# A Two-Helix Minibinder on a Vibrio Outer Membrane Barrel

Target, an outer membrane beta-barrel protein from Vibrio: MNKFKYLTPLLLFFPSFSQASFLVGASIGEQYVDSNNKHIKEKDKISYSGTIGYEFSKYFAIYGELASLGSISIPNQNHYDIKSIGAAVSPQLPLGNIWFFEDNTVYAKLGYHKWDMDINQTKHIYDEDIYWSVGWRSILVGSLYSDLEFSEYKIEKKDYSSLDLSIRELSFGLTYKF

Starting binder, 66 residues: DHSIRRRLRRMLRAVVSALSRVLRRRRRRRRSGGGGDDDDDEFAEAILEHFLAKALFVLRLLDDDD

Co-folded model of the target and the binder:
């Protein structure tokens, strides 16, 4: 609730608890499919996500994420809606001010997600895989930040080599730091 | 470059076009509405302008790298 900021120079304390923040965010984006199977095509390219996170310092955070990754279609089959829940670690590099953008950070996310593919609302296929992101965060106002992020969500079913694909996404988000 | 760079450039150009169109439409409505605009409209425009600027900055970086 109240975050203490000491005005005095306190060298003796780790900056960790003065830097720690909870994060909540939401994003919307556009996805495309990367697959060896040329017959897999995007159908609903709109993606969106909600995130929570904990920033331990300006160099490191962790995230939990829920995402809708749009949908794809495969010939002779109907569309597949893809959803994801995941967690990631996030190394970060604060960059200060860049032109008109203030309090900038470039970050990566490296994590795991559990994906679910809903086939014609009759069958679900799910498995776990890795995902990664790189992003650019800047302050908008107060504790509100803008994110521009590019991500890759791997969707590989261990028993189904013909369903190996990745969803790649460009997203724009808002993140609030408490 | 058969991959991420070309696709990203296309996606960013689409975002720039969409945001520009939305911003022009909102500005026209404000001028023809005859005043009474509130701070919420200015805040929303500032957010859209911020994202437009970010998209353009990245586009410029991608174009300069070829």
């Amino acid at each position: 609730m109240n975050k203490f900021k000491y005005l005095t120079p306190l060298l003796l304390f780790f900056p960790s608890f003065s830097q720690a923040s909870f994060l909540v965010g939401a994003s919307i984006g556009e996805q495309y499919v990367d697959s060896n199977n040329k017959h897999i095509k995007e159908k609903d390219k709109i993606s969106y996500s909600g995130t929570i996170g904990y920033e331990f310092s300006k160099y490191f955070a962790i995230y939990g994420e829920l995402a809708s990754l749009g949908s794809i279609s495969i010939p002779n089959q109907n569309h597949y809606d893809i959803k994801s829940i995941g967690a990631a670690v996030s190394p970060q590099l604060p960059l200060g001010n860049i032109w008109f953008f203030e309090d900038n950070t470039v970050y990566a996310k490296l994590g795991y997600h559990k994906w679910d593919m809903d086939i014609n609302q009759t069958k679900h296929i799910y498995d776990e895989d890795i995902y990664w992101s790189v992003g650019w965060r800047s302050i908008l106002v107060g504790s509100l930040y803008s994110d521009l992020e590019f991500s890759e969500y791997k969707i590989e079913k261990k028993d189904y080599s013909s369903l190996d694909l990745s969803i790649r996404e460009l997203s724009f988000g808002l993140t609030y730091k408490f | 470059d058969h991959s991420i760079r070309r696709r990203l450039r296309r996606m960013l150009r689409a975002v720039v076009s969409a945001l520009s169109r939305v911003l022009r439409r909102r500005r026209r409505r404000r001028r023809s509405g005859g005043g009474g605009d509130d701070d919420d409209d200015e805040f929303a425009e500032a957010i859209l302008e911020h994202f437009l600027a970010k998209a353009l900055f990245v586009l410029r970086l991608l174009d300069d790298d070829d």

The site lay mainly on the barrel's strands, with contributions from its loops. The binder's first helix met target Y32, F150 and L170, while the second met F101, W136 and S146. Both reached F172. All structures and outcomes here are model-based predictions, untested by experiment.

## 1. L8I and K54M

In the computational screen, L8I with K54M was predicted to strengthen binding. In the first helix, I8 kept contact with target F150 but lost L170. In the second, M54 gave up lysine's hydrogen bonds to target W136, S138 and S146, stayed against F101, W136 and S146, and reached D147 and L148. An uncharged chain may suit this largely nonpolar patch, although neither substitution was tested alone. Both were carried forward.

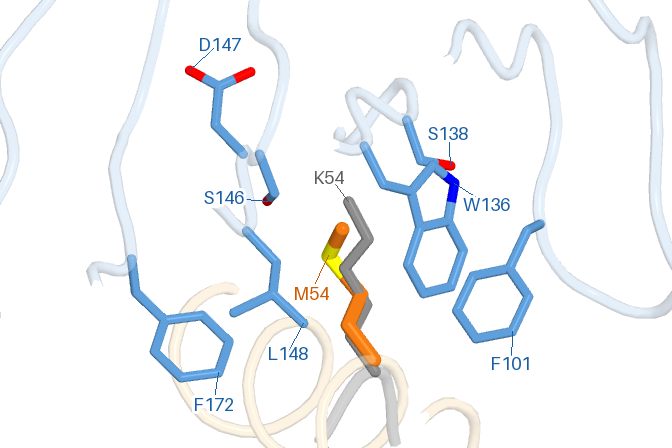
K54M near target F101, W136, S146 and L148, with the old side chain gray, the new one orange and target residues blue. Here and below, any dashes link polar atoms that lie close in one sampled model; only those that persist from model to model count as bonds in the text.

## 2. H50K, A53Q and V58I

The model estimated that H50K, A53Q and V58I, all in the second helix, diminished binding. K50 hydrogen-bonded to target S138 instead of S146 and lost F101, as did binder M54. Q53 added target F100, while I58 kept valine's partners. Poorer coverage of F101 may have contributed, and the set was dropped.

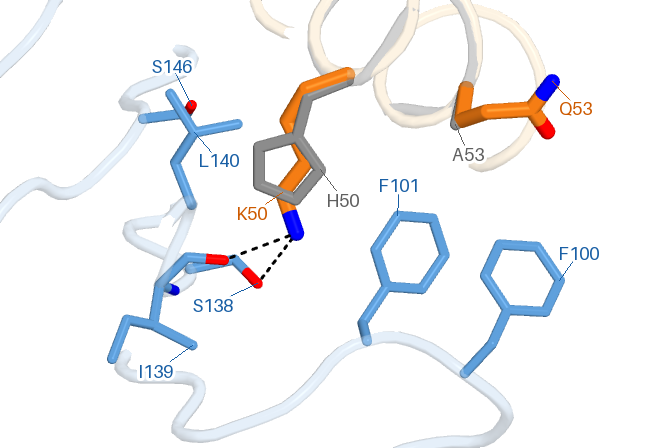
H50K and A53Q near target F100, F101, S138 and S146.

## 3. M11G

Following M11G, predicted affinity fell far below that of the running best. Methionine had lain against target E30, Y32 and L170, but the glycine candidate could not be placed reliably. Glycine removes the side chain and tends to destabilize helices, and either effect could have mattered.

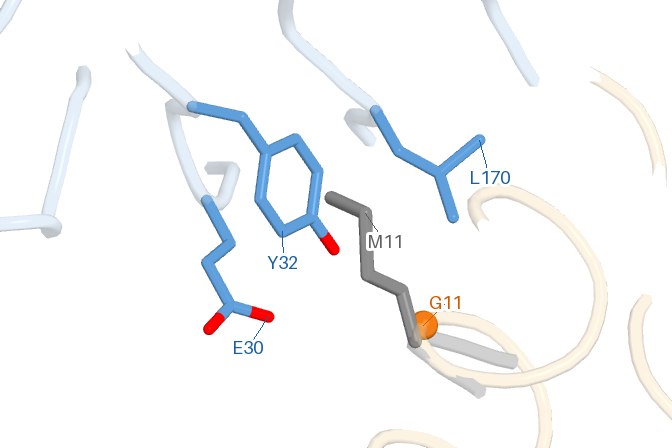
M11G near target E30, Y32 and L170.

## 4. R7V

Within the first helix, R7V greatly decreased computed affinity. Valine still touched target Y32 and removed a positive charge from beside K45, while binder M11 gained target E169. These contacts did not explain the loss, and R7 was retained.

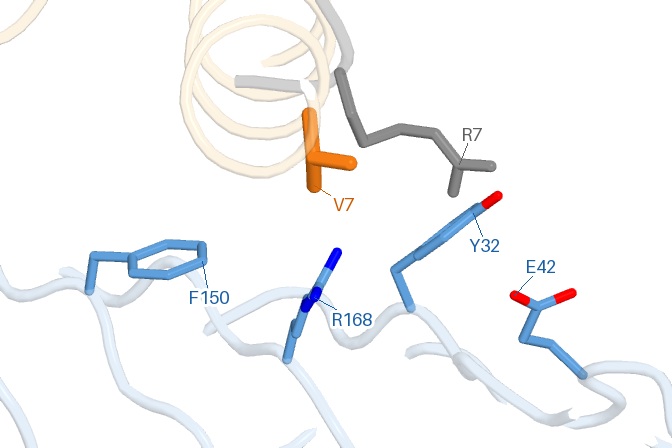
R7V near target Y32, E42, F150 and R168.

## 5. R7V, F51S and V58A

With R7V, F51S and V58A in place, predicted binding was far weaker than for the running best, and no dependable complex emerged. In the second helix, F51 had covered target S146, F172, G173 and L174, and V58 had met W136 and L148. Both replacements removed nonpolar bulk, but R7V alone had already been costly, so their shares were unclear.

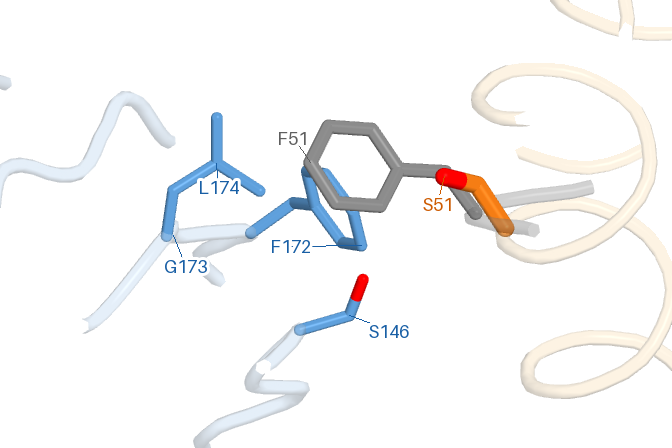
F51S near target S146, F172, G173 and L174.

## 6. M11F and F51P

The screen predicted that M11F with F51P would sharply weaken binding, and the binder's placement became uncertain. A rigid ring may fit poorly where methionine met target Y32 and L170. Proline removed the aromatic side chain facing F172 and could also disrupt the second helix. The pair could not be disentangled.

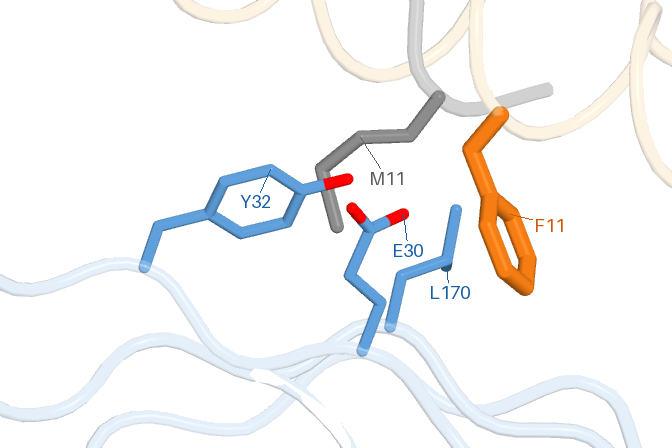
M11F near target E30, Y32 and L170.

## 7. F51I

By the model's estimate, F51I greatly diminished binding, again leaving no reliable arrangement. Because isoleucine is also hydrophobic, this lone substitution suggested that shape and size mattered. A flat ring probably covers the surface over target G173, which has no side chain, better than a short branched chain can.

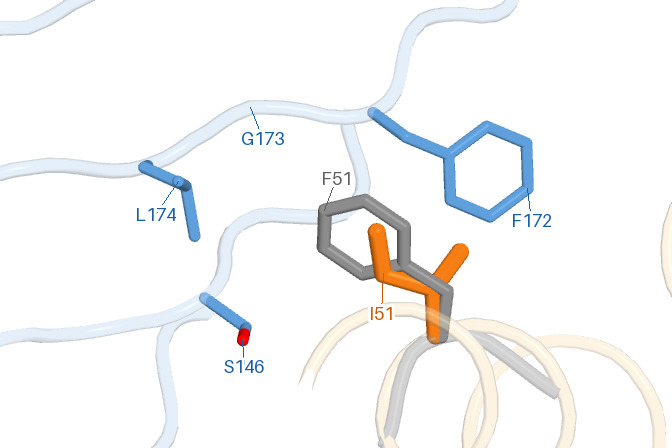
F51I near target S146, F172, G173 and L174.

## 8. A14R

Predicted affinity increased following A14R. Alanine had made no persistent target contact from the first helix, whereas arginine formed a salt bridge with target E30. That pairing apparently outweighed the nearby like charge of K45. Elsewhere, binder A53 gained target F100 and binder M54 lost target D147. This candidate became the running best.

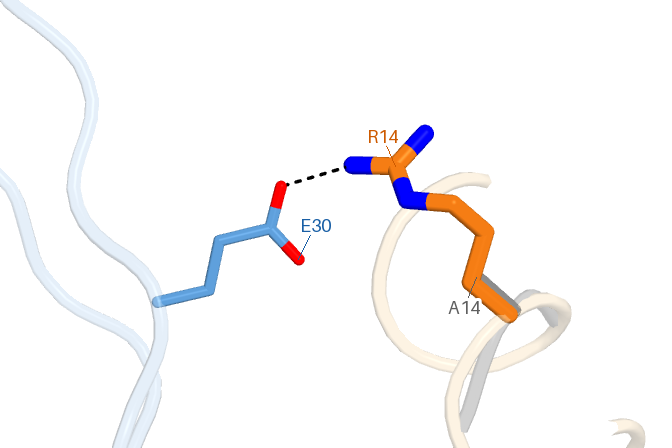
A14R beside target E30.

## 9. L12E and F51L

Together, L12E and F51L sharply decreased computed affinity, and the model found no convincing complex. Glutamate put a charge where the first helix had met nonpolar target L170, and leucine removed the ring facing F172 and G173. Either could have been responsible, though the result agreed with the earlier replacements of F51.

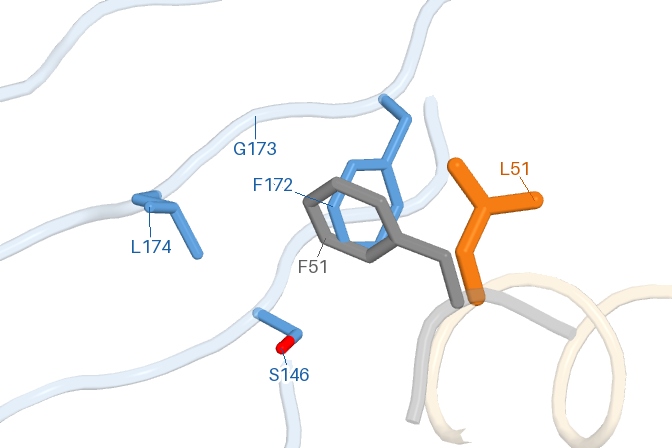
F51L near target S146, F172, G173 and L174.

## 10. R7A and F43I

With R7A and F43I, modelled binding was far weaker than for the running best. A7 still touched target Y32 but lost a salt bridge to E42, which arginine made in only some models. In the second helix, I43 lost phenylalanine's contact with target L144. Neither loss was isolated, and both substitutions were discarded.

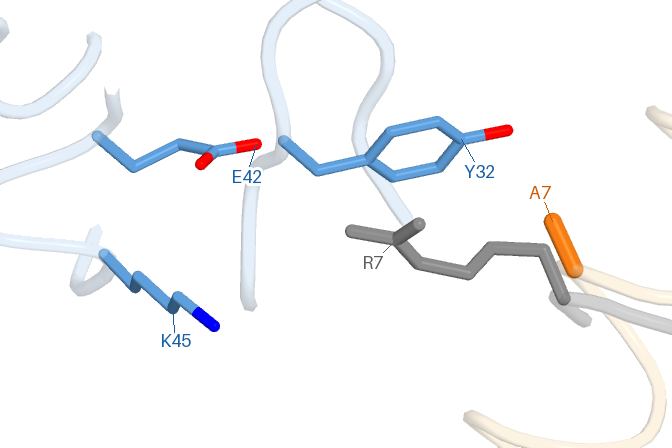
R7A near target Y32, E42 and K45.

## 11. I4Y, R7V and V15S

The first-helix combination I4Y, R7V and V15S was predicted to strengthen binding. Y4 kept isoleucine's contacts with target F150 and R168, added W132 and E152, and hydrogen-bonded to E152. V7 left target Y32 and E42 and only grazed F150 and R168. S15 stayed against target F172, which binder L19 and A55 now also touched, while binder M11 gained target E169.

Tyrosine's ring and hydroxyl suit such a mixed aromatic and charged patch, but no candidate isolated their contribution. All three substitutions were carried forward, including R7V, whose earlier cost evidently depended on context.

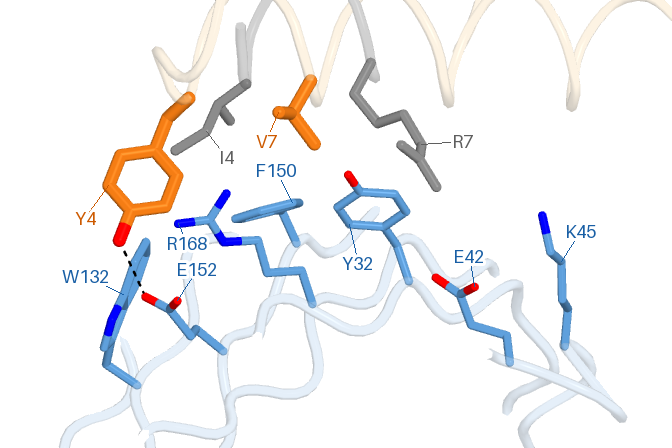
I4Y and R7V near target Y32, W132, F150, E152 and R168.

## 12. S3E

The model estimated that S3E left binding essentially unchanged. Serine, in the loop before the first helix, had no lasting target contact, while glutamate formed a salt bridge with target R168. An ion pair on a flexible segment may barely repay the cost of ordering and desolvating it. S3 was retained.

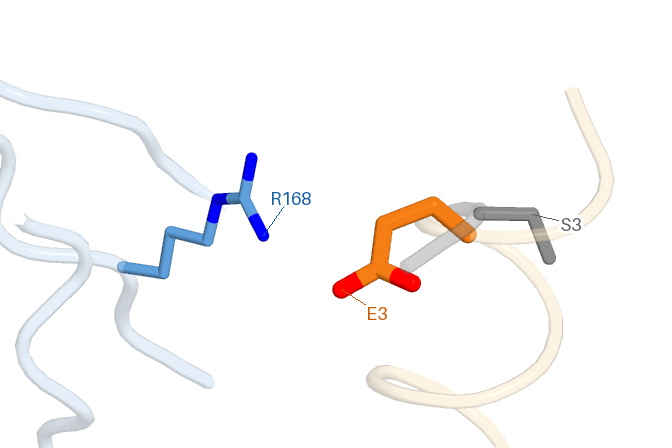
S3E beside target R168.

## 13. F43L, I47V and V58A

Predicted affinity was maintained following F43L, I47V and V58A in the second helix. L43 lost target L144, V47 kept L174 and added L140, and A58 lost W136 while only brushing L148. These positions seemed to tolerate smaller nonpolar side chains, although gains and losses may have cancelled. The running best stood.

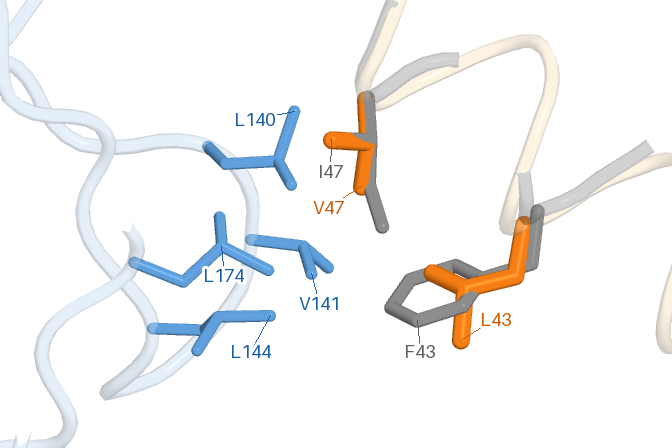
I47V and F43L near target L140, V141, L144 and L174.

## 14. M54L

Within the second helix, M54L decreased computed affinity. Leucine kept target F101, W136 and L148 but lost S146. Binder H50 also lost packing against target S138 and S146, and binder F43 lost target L144. New contacts elsewhere, with target F150 and I98, apparently did not compensate. Methionine's longer, unbranched chain probably fitted better, and it was kept.

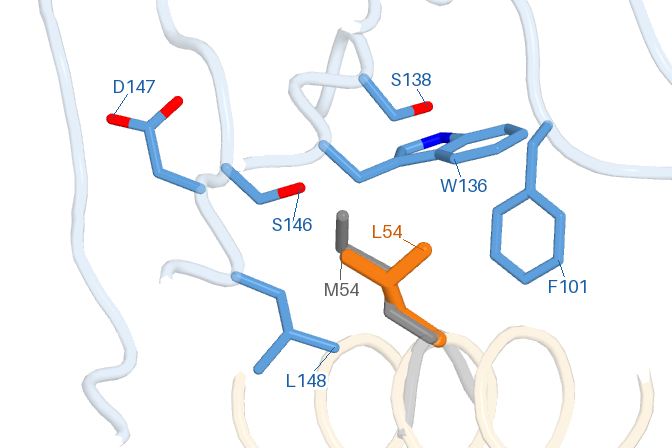
M54L near target F101, W136, S146 and L148.

## 15. S3E and F43L

With S3E and F43L in place, expected binding was about the same as for the running best. E3 again paired with target R168, but also lay near negatively charged D34. L43 lost target L144, while binder I47 gained target L140. These trades appeared minor or offsetting, and neither substitution was adopted.

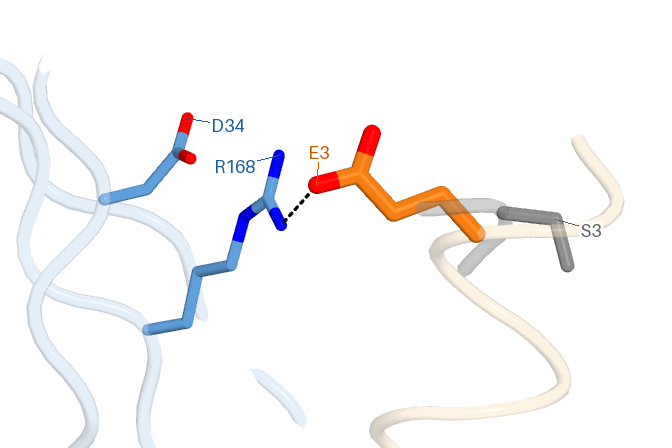
S3E near target D34 and R168.

## 16. V16I, A44L and I47V

In the screen, V16I, A44L and I47V were predicted to leave binding about the same. Positions 16 and 44, one in each helix, made no sustained target contact before or after, so their added bulk probably had little to engage. V47 kept target L174, and binder L12 lost target L148. The set was not retained.

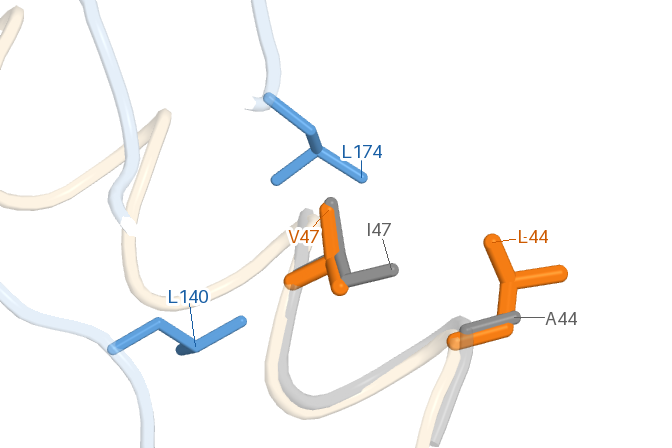
I47V and A44L with target L140 and L174.

## What the target wants from a binder

The best design overall was candidate 11: DHSYRRVIRRMLRRSVSALSRVLRRRRRRRRSGGGGDDDDDEFAEAILEHFLAMALFVLRLLDDDD

It carried I4Y, R7V, L8I, A14R, V15S and K54M. Its modelled interface was confident, and its predicted binding was far better than that of the starting binder.

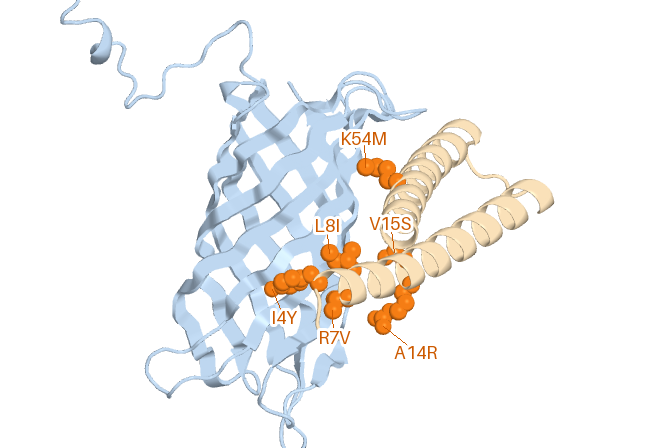
The final complex, with the target pale blue, the binder pale orange and side chains that differ from the start as orange spheres.

The predictions favor a largely nonpolar interface built on three binder residues: F51 over target F172, G173 and L174, M54 among F101, W136 and L148, and M11 against L170. Binder I8, L12 and F57 extend that surface, though the evidence for each is less direct.

Polar groups are favored where they meet specific partners. The clearest case is binder R14 with target E30. Binder Y4, contacting target W132 and hydrogen-bonding to E152, and H50, hydrogen-bonding to S146, are supported only by combined substitutions.

The predictions argue against replacing F51, putting glycine at 11 or leucine at 54, and shortening R7 without accompanying changes such as I4Y and V15S. Charge at 12 is suspect but was not isolated. The substitutions tried at 3, 16, 43, 44, 47 and 58 offered no clear predicted gain.